User: What is this nanobody aimed at, and how does the starting design sit on it?

Reply: The target is a STAS/SEC14 domain-containing protein from Bacteroidota, possibly just one domain of it.

Target sequence: MDRYKILWKNEHIGRLTKIIPDMSYLEGTWEPNSTDLAQKFTDLISNFDTKSVMLNPIKGIRAILEDQNSYQTHISVISLGVNNELLVKKIIEESAIEWLLKNVPEE

Starting nanobody: QVQLQESGGGLVQAGGSLRLSCAVSGITFIGFDFYWYRQAPGKQRELVAIIDSFGGKKYADSAKGRFTISRDNTKNTVYLQMDNLKPEDTAVYYCNARQPRQSYWGQGTQVTVSS

Folding the sequences together gives this model.
């Protein structure tokens, strides 16, 4: 049974279940928590320009994926489909984390 | 039409250096992860290095400290700098571009390291 927690803005906002991995990408069923922050995240990704983010994954929402062993990976959240399928891309960490801290603009 | 064209292989003496290039067309380069693989005769193809669309890098143990992967998003080109080459690095080197449900391979370039 594979499941992951999603953390955003330092809070646990939901889980991914029914995981389908593909190299650095993961698809899973999005199960949001009932908090206001989780709803804000879900609304944000639901209104996403998915085509633009697929062409340039750096435009996705930055979050943290936490596995069952509490290992954390930085991710870019790419899309949320009509069947509650969340697509995320794992970021290869050392140089990408440093790059993200320096280069992702705040809106 | 997607094309990945490797170049820069050849014959080199042990301890020498080579720089492989993979020129890419027909895809939106910045959205892809790129992989270098190699395959020696009689062996399974093995991963050498990865560079993701964010510029993050990962290396096989056999390549760490000797090889450097990089990408130039303005030239749509991926590189593998190979230093301190050893005879066991002899193989065909392949460039691979990946996104979900998309995988494209180059034809490979031969690297031969003489003792």
């Amino acid at each position: 049974m594979d499941r992951y927690k999603i953390l955003w803005k330092n809070e646990h906002i939901g889980r991914l279940t029914k995981i389908i991995p593909d190299m650095s990408y993961l698809e899973g069923t999005w199960e949001p928590n009932s908090t206001d922050l989780a709803q804000k995240f879900t609304d944000l990704i639901s209104n996403f320009d998915t085509k633009s983010v697929m062409l340039n994954p750096i435009k996705g929402i930055r979050a943290i994926l936490e596995d069952q062993n509490s290992y954390q990976t930085h991710i870019s959240v790419i899309s949320l489909g009509v069947n509650n399928e969340l697509l995320v891309k794992k970021i290869i960490e050392e140089s990408a984390i440093e790059w993200l801290l320096k280069n992702v603009p705040e809106e | 039409q997607v094309q990945l064209q490797e170049s820069g292989g050849g014959l080199v003496q042990a301890g020498g250096s080579l720089r492989l290039s993979c020129a890419v067309s027909g895809i939106t380069f910045i959205g892809f992860d790129f992989y270098w693989y190699r395959q020696a005769p009689g062996k399974q193809r093995e991963l050498v290095a990865i560079i993701d669309s964010f510029g993050g890098k990962k290396y096989a143990d056999s390549a760490k400290g000797r090889f450097t992967i990089s990408r130039d998003n303005t030239k749509n080109t991926v590189y593998l700098q190979m230093d301190n080459l050893k005879p066991e690095d002899t193989a065909v080197y392949y460039c691979n571009a990946r996104q979900p449900r998309q995988s494209y391979w180059g034809q490979g370039t031969q690297v031969t390291v003489s003792s």

Every structure and binding effect here is a computed prediction, not a measurement. Numbering runs sequentially along each chain, without an antibody scheme.

In CDR1, Thr28, Ile30 and Tyr35 rest on the target's Leu55, Asn56 and Met23, respectively, while Asp33 bonds to its Ser24 and Lys89. CDR2 covers the target's Ile92 and sets Phe54 against a largely hydrophobic patch. CDR3 lies across the target's Tyr25 and Met54, with Arg98 and Arg101 forming salt bridges to its Asp22 and Glu27.

User: The first change is D52W, in CDR2. What happens?

Reply: Asp52 rests against the target's Ile92 and hydrogen-bonds to its backbone. With tryptophan, the design ranks far worse, and no reliable pose emerges. The bulky ring probably crowds the site and cannot reproduce that bond.

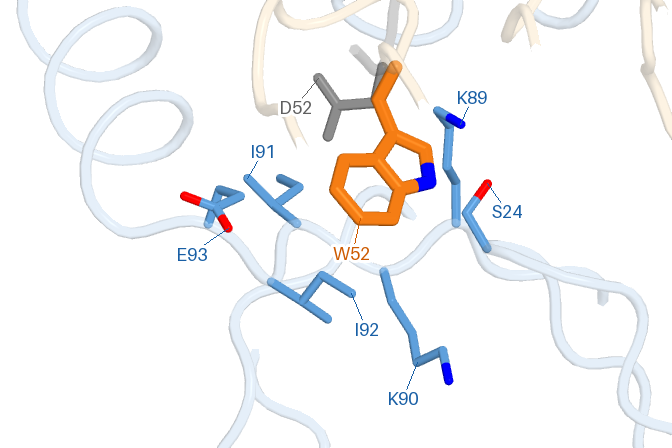
D52W near the target's Ser24, Lys89 and Ile92, with the old side chain gray, the new one orange and target residues blue. Only one of the repeated predictions is pictured each time, with dashes for its possible hydrogen bonds; some don't hold up in repeat predictions, and the text doesn't count them.

User: And S53P, next door?

Reply: Ser53 only grazes the target's Pro57 and Lys89. This variant is predicted to bind better and becomes the best design so far. Pro53 settles against the target's Pro57, and Asp52 gains a salt bridge to its Lys89, though the binder's Lys58 leaves Ile92. Proline may stiffen the loop in a suitable shape while adding nonpolar contact.

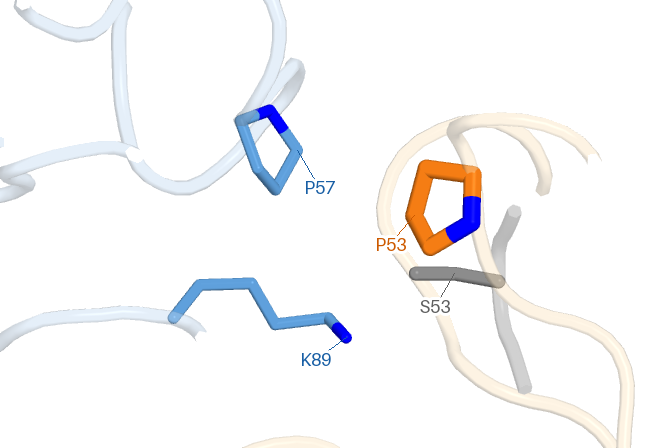
S53P beside the target's Pro57 and Lys89.

User: What does K57T/R98Q do on top of that?

Reply: Lys57 in CDR2 skims the target's Ile92 and Glu93, and Arg98 in CDR3 now simply leans on its Met23. The pair ranks about the same and is not kept. Both replacements make much the same contacts, suggesting that neither positive charge matters greatly.

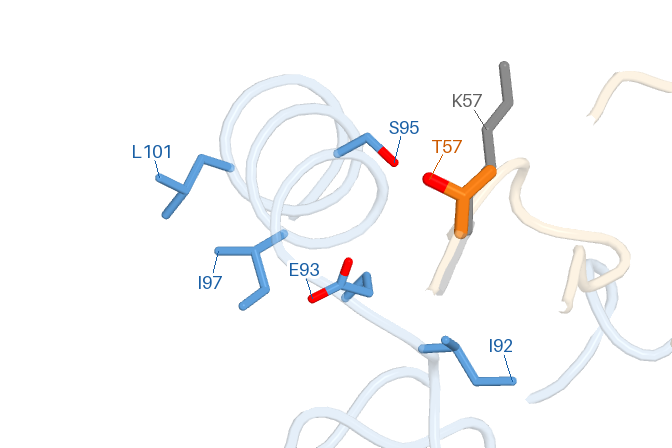
K57T near the target's Ile92 and Glu93.

User: How about Y35F/F54N?

Reply: Tyr35 touches the target's Met23, while Phe54 spreads over its Pro57, Ile58, Arg62, Ser76 and Ile91. The design is predicted to bind worse. Phe35 keeps its contact, but Asn54 reaches only Ile58 of that patch. The binder's Ile30 contact and Asp52 salt bridge also go, while its Lys58 contact returns. Lost coverage at 54 is the likelier cause, though the changes are not separated.

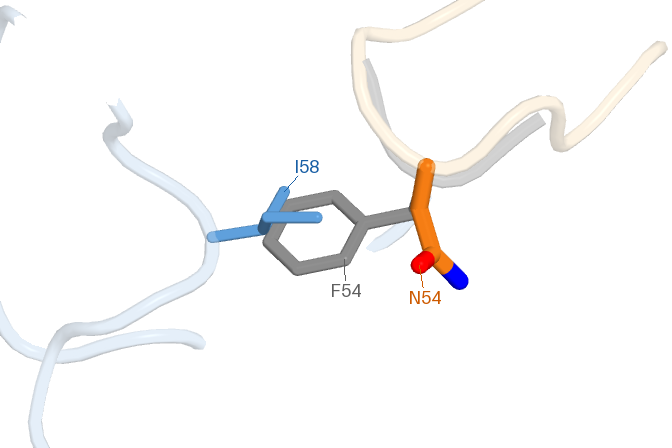
F54N beside the target's Ile58, with the old binder laid onto the new pose.

User: What if the step is D52H?

Reply: Asp52 currently engages the target's Lys89 as well as Ile92. Histidine ranks far worse, with no dependable pose. Though polar, it is larger and lacks the negative charge, so it probably fits this spot poorly.

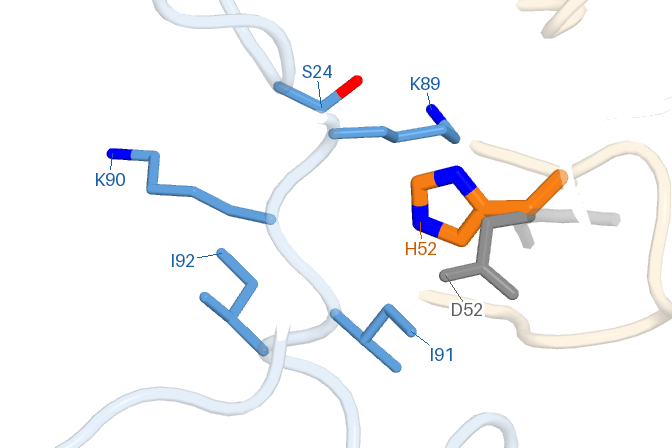
D52H near the target's Ser24, Lys89 and Ile92.

User: How does F54Q/Y59N fare?

Reply: Phe54 covers the patch around the target's Pro57 and Ile91, whereas Tyr59, also in CDR2, makes no consistent contact. The pair is predicted to bind far worse. Gln54 touches only the target's Ile58 and Ala96, and Asn59 stays uninvolved. A flexible amide seems a poor substitute for the ring, although the change at 59 could also disturb the nanobody itself.

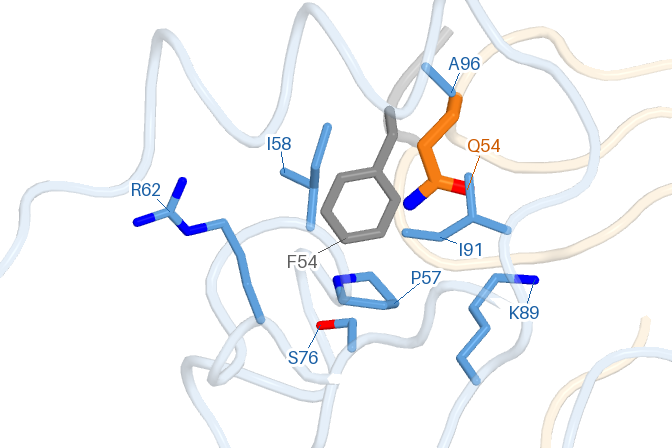
F54Q among the target's Pro57, Ile58, Ile91 and Ala96.

User: And F54I/G55W?

Reply: These replace the same ring and the neighboring Gly55, which has no lasting target contact. The result ranks far worse, and its placement is uncertain. Isoleucine may fill the patch badly, tryptophan may strain a turn suited to glycine, or both.

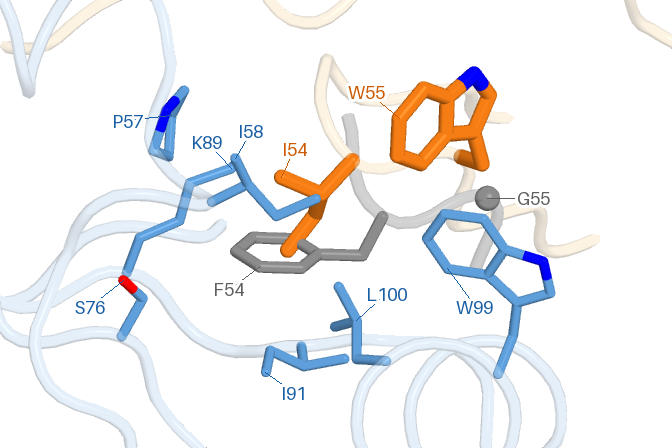
F54I/G55W near the target's Pro57, Ile58, Ile91 and Trp99.

User: Over in CDR3, what about Q99M?

Reply: Gln99 hydrogen-bonds to the backbone of the target's Met54. With methionine, the design is predicted to bind worse. Met99 touches that residue without bonding, and the target's Lys89 trades its Asp52 salt bridge for contact with Pro53. The missing hydrogen bond may matter in this version of the loop.

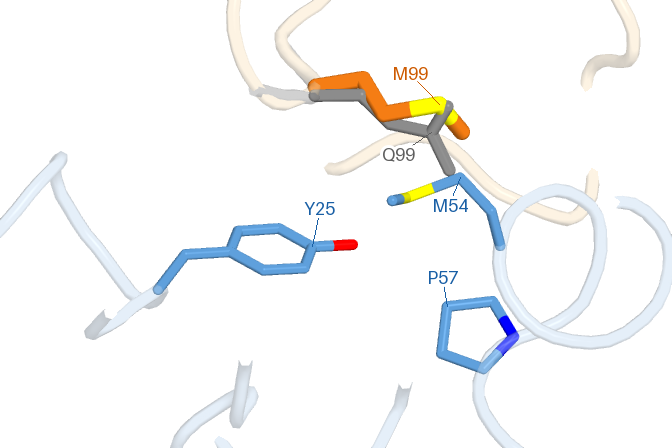
Q99M beside the target's Tyr25, Met54 and Pro57.

User: What does F54L do alone?

Reply: It swaps the ring lying on the target's Pro57, Ile58 and Ile91 for a branched hydrophobic group. It ranks far worse and yields no trustworthy pose. This isolates position 54: hydrophobicity alone is apparently insufficient, and the ring's broad, flat shape likely counts.

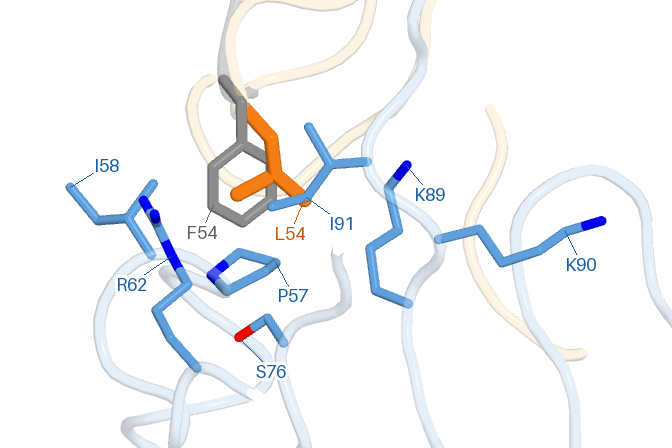
F54L laid onto the earlier design's pose, near the target's Pro57, Ile58 and Ile91.

User: And G56L, further along CDR2?

Reply: Gly56 just brushes the target's Ile92. The variant is predicted to bind far worse. Leu56 reaches the target's Ile91, and the binder's Pro53, Lys58 and Arg101 gain contacts, but Phe54 comes off the target's Pro57 and the Asp52 salt bridge disappears. The added side chain may distort the turn that positions the ring.

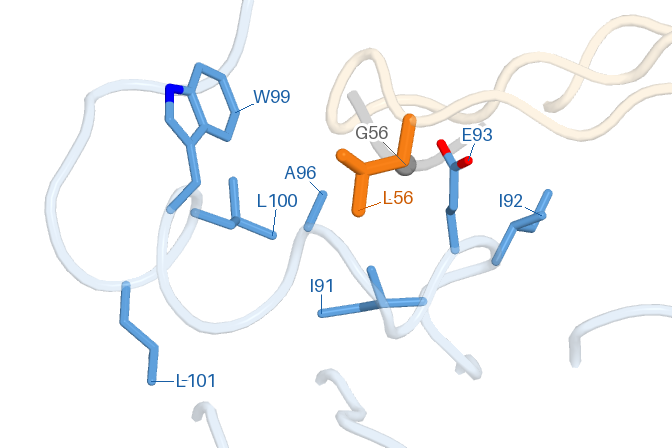
G56L near the target's Ile91, Ile92 and Glu93.

User: What comes of D33T in CDR1?

Reply: Asp33 hydrogen-bonds to the target's Ser24 and forms a salt bridge with its Lys89. Threonine ranks far worse. It hardly reaches either partner, so losing both bonds and the complementary charge is the likely explanation.

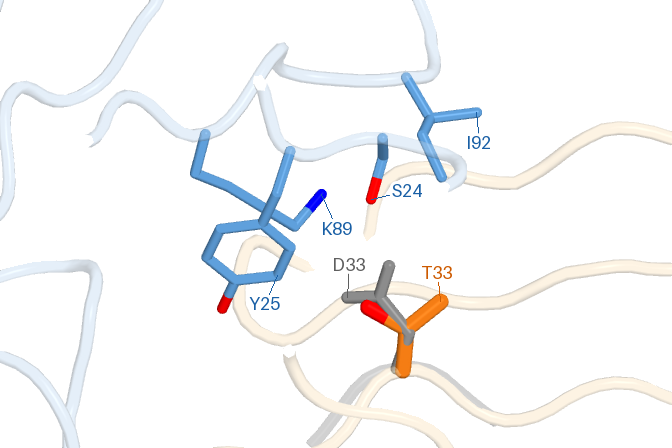
D33T beside the target's Ser24, Lys89 and Ile92.

User: How does D52I turn out?

Reply: It replaces the aspartate bonded to the target's Lys89 and Ile92 backbone with a similarly sized nonpolar residue. The design is predicted to bind far worse, without a credible pose. Taken with tryptophan and histidine, this suggests the site needs a compact hydrogen-bond acceptor.

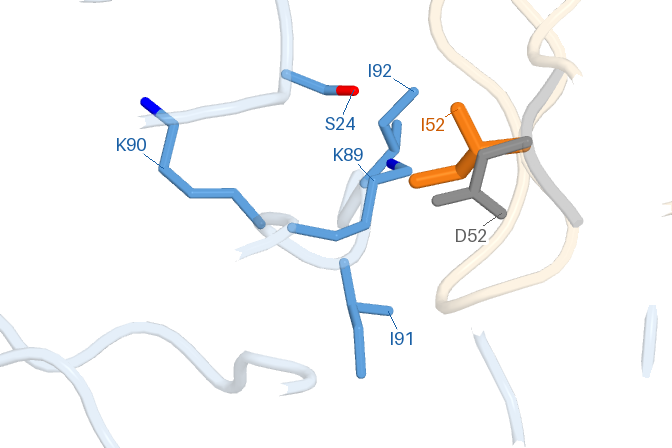
D52I laid onto the earlier design's pose, near the target's Ser24, Lys89 and Ile92.

User: What about P100Y/R101K in CDR3?

Reply: Pro100 sits on the target's Tyr25, Met54 and Leu87, while Arg101 by now only grazes its Asp22. The pair ranks better and, added to S53P, becomes the best design so far. Tyr100 keeps proline's partners, adds the target's Asp22 and hydrogen-bonds to its Glu27. Lys101 makes a backbone hydrogen bond with Asp22. The target's Lys89 again exchanges the Asp52 salt bridge for contact with Pro53, so that bridge looks dispensable. A ring with a polar tip plausibly suits this mixed surface, but neither change can be credited alone.

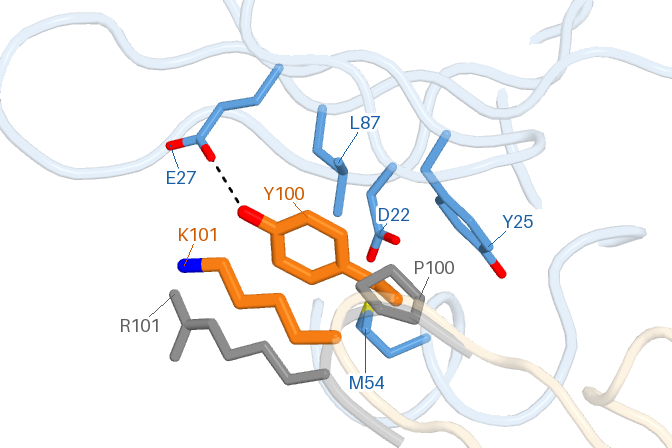
P100Y/R101K among the target's Asp22, Tyr25, Glu27, Met54 and Leu87.

User: What does Q99M do in this new setting?

Reply: Gln99 now touches the target's Tyr25 besides bonding to its Met54 backbone. This time the design ranks about the same, and the change is not kept. Met99 again offers only nonpolar contact with that methionine. The contacts do not explain the different outcome, though the altered neighbors may make the bond less important.

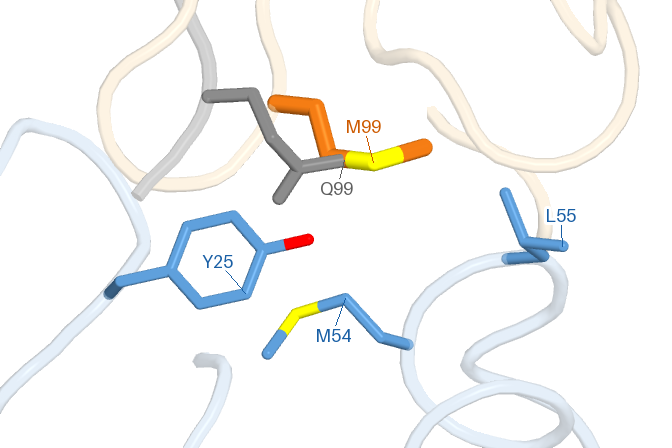
Q99M near the target's Tyr25, Met54 and Leu55.

User: And F54K/K57F?

Reply: Phe54 now contacts the target's Pro57, Ile58, Ser76, Lys89 and Ile91, while Lys57 skims its Ile92. The combination is predicted to bind far worse. Lys54 retains only Ile58, and Phe57 remains peripheral. The binder's Ile30 and Tyr100 each lose a contact, though Arg98 regains its salt bridge. A charge probably suits this patch poorly, and a ring at 57 does not compensate.

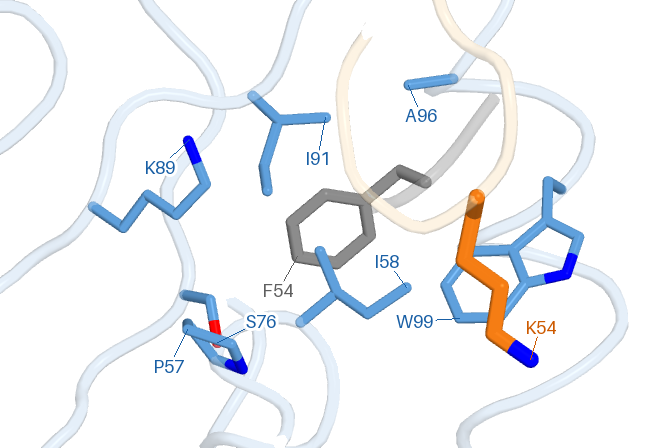
F54K among the target's Pro57, Ile58, Lys89 and Ile91.

User: What happens with R98M?

Reply: Arg98 leans on the target's Met23. Methionine ranks about the same and is not adopted. It preserves the contact, as glutamine did, so a fairly long side chain seems sufficient regardless of charge.

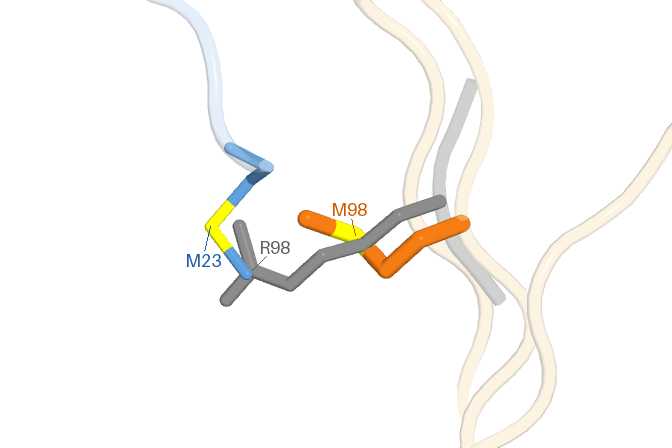
R98M beside the target's Met23.

User: Which design is best overall?

Reply: The one carrying S53P/P100Y/R101K. It is predicted to bind far better than the start, with moderate confidence in the modelled interface.

Final nanobody: QVQLQESGGGLVQAGGSLRLSCAVSGITFIGFDFYWYRQAPGKQRELVAIIDPFGGKKYADSAKGRFTISRDNTKNTVYLQMDNLKPEDTAVYYCNARQYKQSYWGQGTQVTVSS

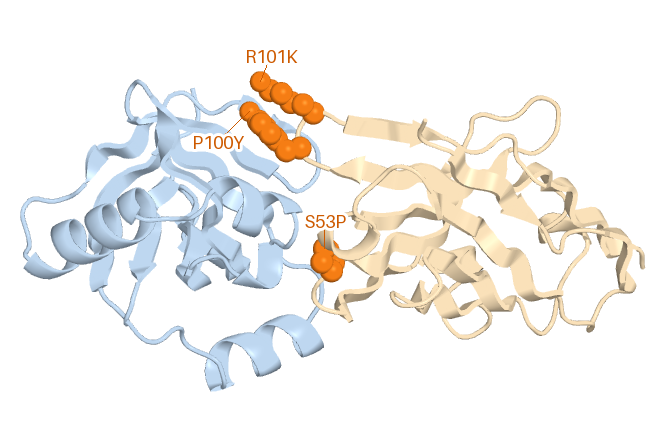
The whole final complex, with the target pale blue, the binder pale orange and side chains that differ from the start as orange spheres.

User: So what does this target want from a binder?

Reply: The predictions favor three anchors: Asp33 facing the target's Ser24 and Lys89, Asp52 bonding to its Ile92 backbone, and Phe54 lying flat across its Pro57, Ile58 and Ile91. Around them, they favor a rigid proline at binder position 53 and the pairing of Tyr100 with Lys101, which covers the target's Tyr25, Met54 and Leu87 while hydrogen-bonding to its Glu27 and Asp22.

Binder position 98, and probably 57, is tolerant, while the value of Gln99 depends on context. The predictions argue against giving up either anchoring aspartate, replacing the ring at 54 with an aliphatic, polar or charged group, and adding bulk at Gly56 or, less certainly, Gly55.